An arginine flanked by two lysines marks a positively charged loop on the target, a (2Fe-2S)-binding protein from unclassified Synechococcales. The same site also includes a helical patch of leucine and methionine.

Target sequence: MPTIKFVNEDKQVVAADGANLRFKALENGVDIYKLMGKLTNCGGYGQCATCLVEVTEGLENLSPKTAFEERKLKRKPENYRLACQALVNGPVSIKTKPGG

Starting minibinder, 90 residues long: ESIKEYMSETDDMIFNLEDIAEQTGNPLSKKVVKKLKKMFKKAKKAKSDKKKMKKLKKLMLKQAKAHKVFMKDLHGNHDKELKAVLKDLQ

Backbone model:
């Protein structure tokens, strides 16, 4: 089963293949939202761009970027993902609240 | 939160709102984005960090309200609510 390492929080979480990254983060008490995200997040339905994370290891182990992500993240580095759009299929290391 | 973080979050949300406005093609949404950009520019020009932070916090709340309406406008015309957002920004 893949592990998710939350670098800033020094936490490791075991997830089933295809687990939603946002759900696993919140389920394990990992705070992924900056202030604007806490005010505006869509509850993980892929309609906002506030669940931004940086993938420091294992980017290839996440599901491909969605068209939504390609549009919303075009000004961001390639290793940035929206947690609500990323499914975990192997080991990955995640940095929450990047760019702050 | 730092001023740097507030500025980064504001810039990202304006980008997001502008993207939504382009998807819908709604001229009212484009006016809202233009006004928000103007408010951001004014906040950046504030002479003290205290004034900057106050303006940025106010702007963040305005952006959150606008975002809610912009998301609704994606799923059907919400011109009445968008006009209310514009009025609130004046």
């Amino acid at each position: 089963m893949p592990t998710i390492k939350f670098v800033n929080e020094d936490k490791q979480v075991v997830a089933a293949d295809g687990a939603n990254l946002r759900f696993k983060a919140l389920e394990n008490g990992v705070d992924i939202y900056k202030l604007m995200g806490k005010l505006t997040n869509c509850g993980g339905y892929g309609q906002c761009a506030t669940c931004l994370v940086e993938v420091t290891e294992g980017l290839e182990n996440l599901s491909p970027k969605t068209a939504f992500e390609e549009r919303k993240l075009k000004r961001k580095p390639e290793n940035y993902r929206l947690a609500c759009q990323a499914l975990v299929n192997g080991p990955v290391s995640i940095k929450t609240k990047p760019g702050g | 939160e730092s001023i740097k973080e507030y500025m980064s979050e504001t810039d990202d949300m304006i980008f997001n709102l502008e993207d939504i406005a382009e998807q819908t093609g709604n001229p009212l949404s484009k006016k809202v984005v233009k006004k928000l950009k103007k408010m951001f520019k004014k906040a950046k020009k504030a002479k003290s960090d205290k004034k900057k932070m106050k303006k940025l916090k106010k702007l963040m709340l305005k952006q959150a309200k606008a975002h809610k309406v912009f998301m609704k406008d994606l799923h059907g015309n919400h011109d009445k609510e968008l006009k209310a957002v514009l009025k609130d920004l004046q």

All structures and binding effects here are predicted by computation rather than measured in a laboratory. Binder helix 1 runs from target K34 to the basic stretch between R71 and K76, while helix 3 meets target L35, M36, L39, T40 and Q47. Each mutant is built on, and compared with, the best design so far, called the working design. Edits always refer to the binder.

In helix 1, M13 rests against target M36 and T40, and N16 hydrogen-bonds to target K72. What do M13A and N16S do together?

Result: The modelled interface deteriorates, and no reliable pose emerges. The shorter side chains probably fall short of their partners, though neither edit can be blamed alone.

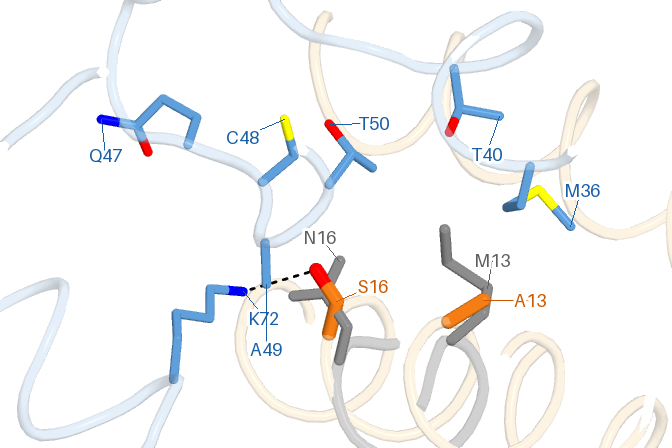
M13A and N16S near target M36, T40 and K72, with old side chains gray, new ones orange and target residues blue. In every panel, a dashed line is a polar contact in that particular model; the text follows the consensus of the predictions, so the two can differ.

F15, also in helix 1, lies against target K72, K74 and R75. How does F15A fare?

Result: The modelled interaction gets weaker, and the binder's placement is uncertain. Lysine and arginine have long nonpolar stems, which a ring presumably covers better than a methyl group.

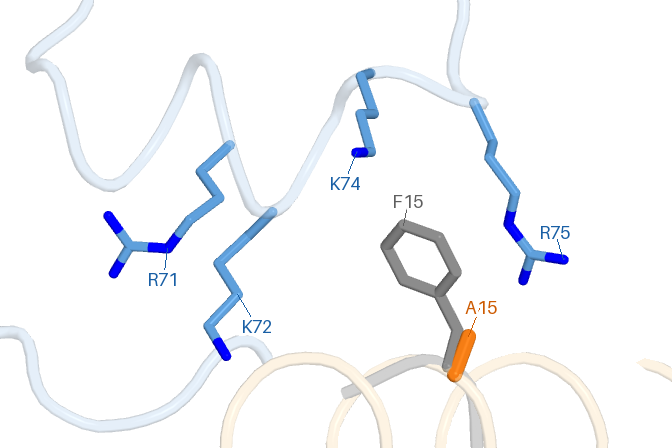
F15A, overlaid on the working design's pose, beside target K72, K74 and R75.

On helix 3, H67 touches target T40 and M71 touches target Q47. What follows from H67N with M71H?

Result: This pair makes the modelled interface deteriorate, leaving no dependable pose. Smaller or more polar side chains may pack less well here.

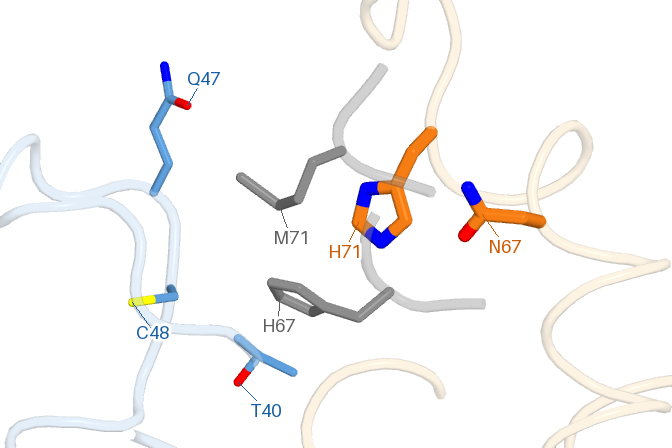
H67N and M71H, overlaid on the working design's pose, near target T40 and Q47.

E9 in helix 1 contacts target K34 and M36 and hydrogen-bonds to the backbone of L35 and M36, while L61 in helix 3 grazes target L39. What happens with E9Q and L61F?

Result: The modelled interface improves, and both edits are carried forward. Q9 keeps the same contacts and F61 settles against target L39. Binder E5 gains a salt bridge to target K34, while M13 loses target T40. Fuller hydrophobic packing may help, but neither edit is tested alone.

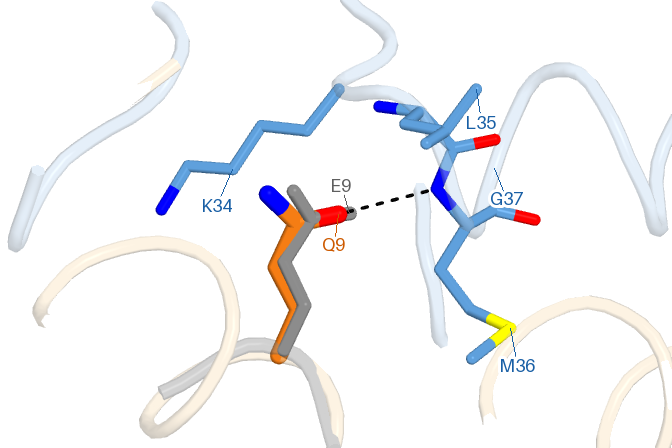
E9Q beside target K34, L35 and M36.

S8 in helix 1 has no lasting contact with the target. What does S8E do?

Result: The modelled interaction gets stronger, so S8E joins the working design. E8 hydrogen-bonds to the backbone of target G100, probably thanks to its longer reach. Binder N16 adds a bond to the target C48 backbone and M13 regains target T40, though E5 packs less against target K34.

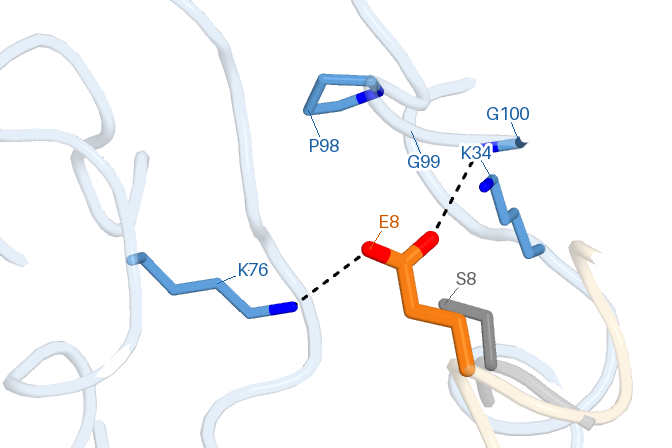
S8E near target K76, G99 and G100.

D11 in helix 1 forms a salt bridge with target R75. How does the D11E mutant compare?

Result: The modelled interface deteriorates sharply, with no trustworthy pose. Since the charge is unchanged, the pairing seems to depend on aspartate's shorter length.

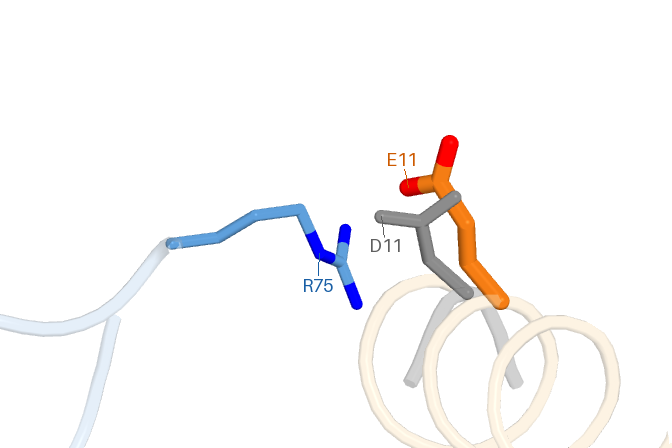
D11E beside target R75.

E1, in the binder's opening loop, touches target K34 and hydrogen-bonds to the L35 backbone, while E8 bonds to target G100. What comes of E1D with E8H?

Result: The modelled interaction gets much weaker. D1 holds no steady contact, and H8 touches target G100 without the hydrogen bond. Binder K4 loses its packing there, although E5 regains packing against target K34. Either lost backbone bond could contribute.

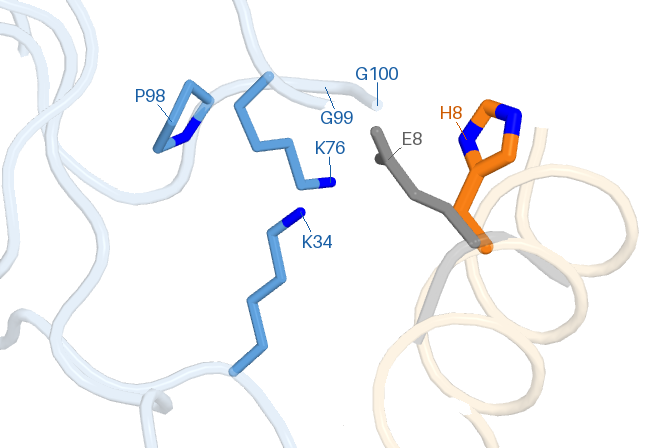
E8H near target K76, G99 and G100.

M60 in helix 3 spans target L35 and M36. What is the effect of M60L?

Result: The modelled interface deteriorates. L60 keeps only target M36, suggesting that branched leucine cannot bridge the pair as the longer, flexible methionine does.

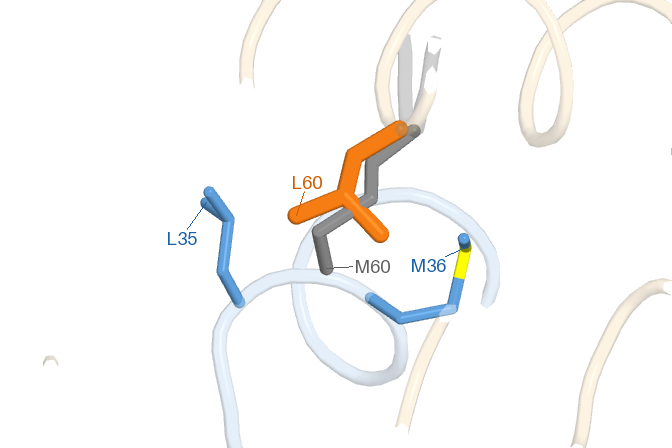
M60L beside target L35 and M36.

With M60 on that same pair and F61 on target L39, what do M60A and F61Y bring?

Result: A much weaker modelled interaction follows, without a settled pose. Alanine probably strips away hydrophobic contact, and tyrosine's hydroxyl may suit the patch poorly, but their shares are unknown.

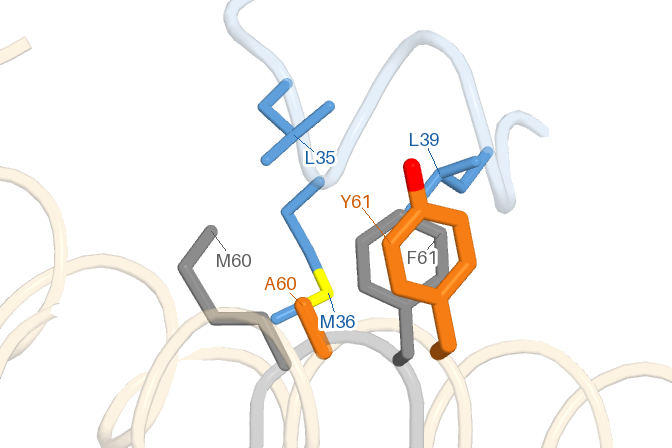
M60A and F61Y near target L35, M36 and L39.

Q63 in helix 3 leans on target M36. How does Q63M turn out?

Result: The modelled interface improves greatly, and the edit is kept. M63 touches the same residue, likely giving it a better-matched, nonpolar partner. Binder N16 also gains packing against target K72 and a hydrogen bond to the Q47 backbone.

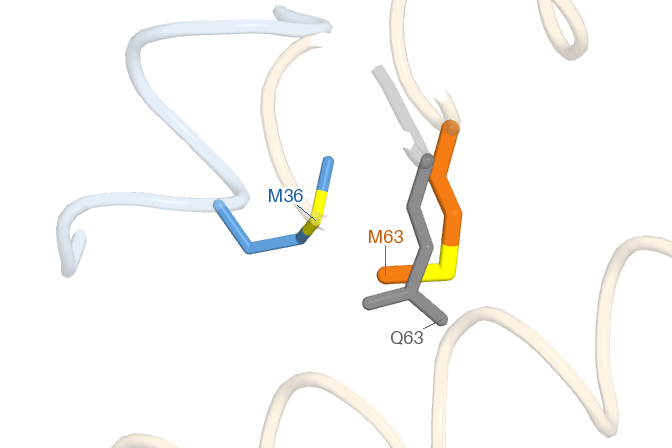
Q63M beside target M36.

Its neighbour A64 sits against target L39. What about A64I?

Result: The modelled interaction gets far weaker, and the binder cannot be placed with confidence. Isoleucine probably crowds a space that fits a methyl group.

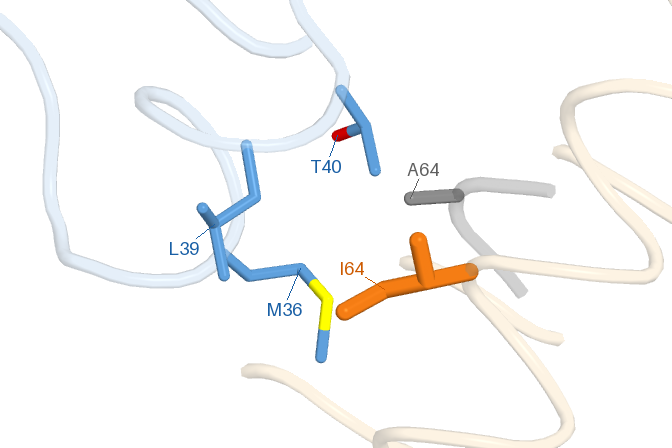
A64I near target M36, L39 and T40.

F15 still lies along target K72, K74 and R75. What does F15D do among these positive residues?

Result: The modelled interface deteriorates severely, and no reliable pose is found. A complementary charge apparently cannot replace the ring's broad packing surface.

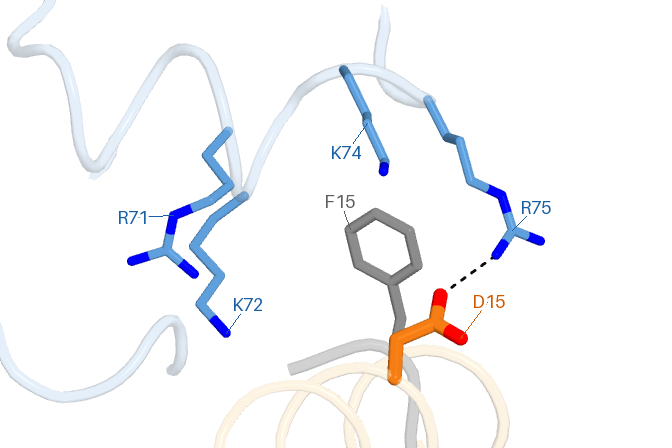
F15D beside target K72, K74 and R75.

E8 now forms a salt bridge with target K76 as well as its bond to G100, and F15 has the same partners as before. How does a mutant with E8V and F15M perform?

Result: Its modelled interaction is weaker. V8 only brushes the target, and M15 retains just target R75. Binder K4 loses target G100, and N16 its bond to target Q47. Lost polar contacts and reduced packing may both matter.

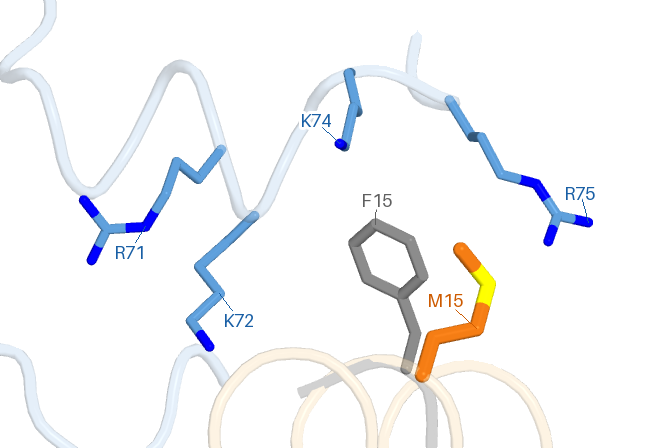
F15M beside target K72, K74 and R75.

E1 contacts target K34 and L35, while Q23 in helix 1 now just skims target R71 and K72. What happens with E1D and Q23L?

Result: The modelled interface deteriorates. L23 rests against target R71, but D1 disengages, and the bonds from binder K4 and N16 to target G100 and Q47 disappear. Aspartate may be too short at position 1, although that edit is never tried alone.

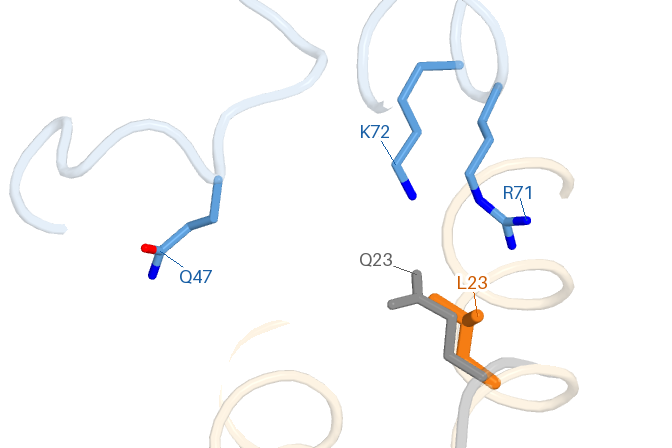
Q23L near target R71 and K72.

D12 in helix 1 forms salt bridges with target R75 and K76. What does D12Y change?

Result: The modelled interaction gets weaker. Y12 touches target A49 and K76 and hydrogen-bonds to the A49 backbone, while binder K4 and N16 again lose target G100 and Q47. The new contacts apparently fail to repay the lost charge pairing.

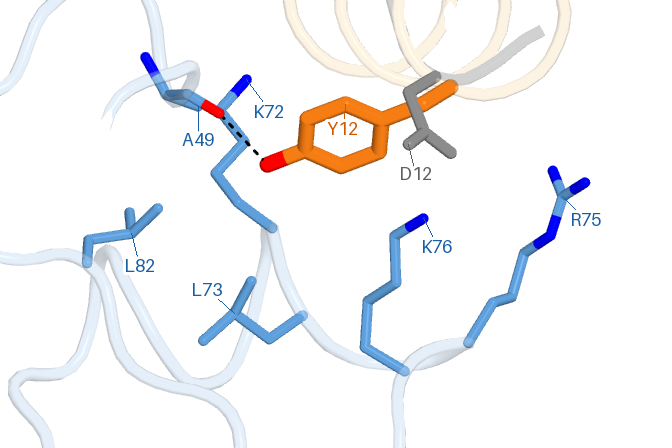
D12Y near target A49, R75 and K76.

Where the F15 ring meets target K72, K74 and R75, what is the effect of F15Y?

Result: The modelled interface is essentially unchanged in quality, and the working design keeps F15. Y15 holds target K72 and R75 but not K74. Alongside the other substitutions here, this suggests that the aromatic ring is what counts.

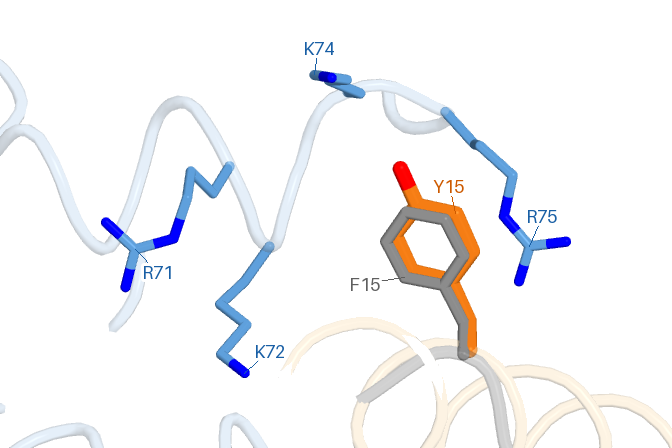
F15Y beside target K72, K74 and R75.

E8 engages target K76 and G100, and Q9 engages target K34, L35 and M36. How do E8D and Q9E fare together?

Result: They weaken the modelled interaction. E9 keeps glutamine's contacts, but D8 loses its salt bridge and hydrogen bond, and binder K4 and N16 lose their bonds to target G100 and Q47. Shorter reach at position 8 is a plausible cause, though the charge at 9 may contribute.

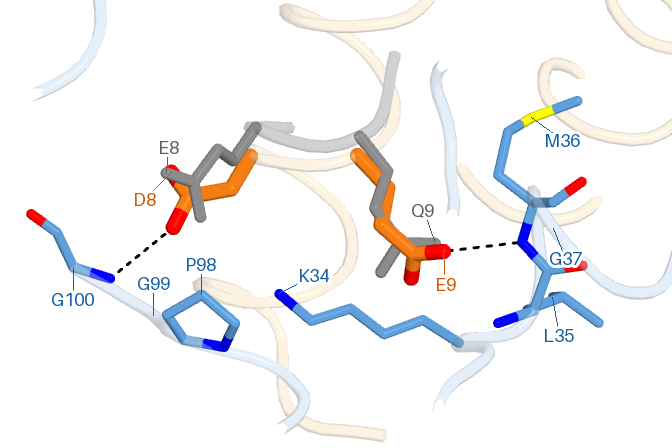
E8D and Q9E near target K34, M36 and G100.

D11 pairs with target R75, and N16 hydrogen-bonds to target K72 and the backbone of Q47 and C48. What follows from D11W with N16Q?

Result: The modelled interface deteriorates markedly, leaving the pose unresolved. Tryptophan cannot form a salt bridge and glutamine may overshoot asparagine's partners, so either could be responsible.

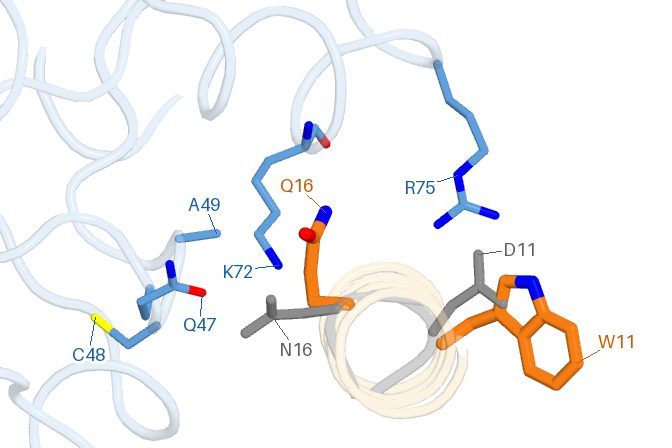
D11W and N16Q, overlaid on the working design's pose, near target Q47, C48, K72 and R75.

E1 lies against target K34 and bonds to the L35 backbone. What does E1W do?

Result: The modelled interaction gets much weaker. W1 touches target K34 and K97 but makes no backbone bond. Binder E8 gains a salt bridge to target K34, while binder K57 loses target L35 and N16 loses target Q47. Bulk seems a poor substitute for glutamate's polar anchor.

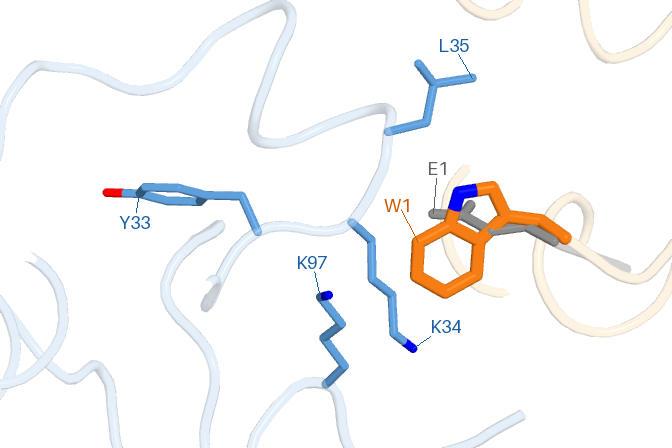
E1W near target K34, L35 and K97.

The best design overall carries S8E, E9Q, L61F and Q63M. Its interface is confidently predicted, and its modelled interaction is far stronger than that of the starting design.

Final sequence: ESIKEYMEQTDDMIFNLEDIAEQTGNPLSKKVVKKLKKMFKKAKKAKSDKKKMKKLKKLMFKMAKAHKVFMKDLHGNHDKELKAVLKDLQ

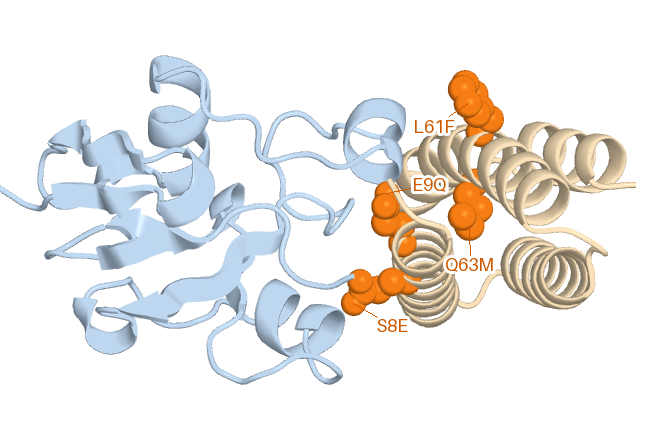
The final complex, with the target pale blue, the binder pale orange and the side chains changed by S8E, E9Q, L61F and Q63M as orange spheres.

Against the target's basic stretch, the predictions favor aspartates at binder positions 11 and 12 for target R75 and K76, and an aromatic ring, phenylalanine or tyrosine, at 15. Binder D19 adds salt bridges to target R71 and K72, though it is never varied. The target backbone appears best served by glutamates at 1 and 8, glutamine at 9 and asparagine at 16, with the evidence for the last two coming only from paired edits.

Over target L35, M36 and L39, the predictions favor a fitted nonpolar face: methionines at binder positions 60 and 63, probably phenylalanine at 61, and a small alanine at 64. They argue against bulk at 1 or 64, removing the ring at 15, giving up the charge at 12, and treating aspartate and glutamate as interchangeable.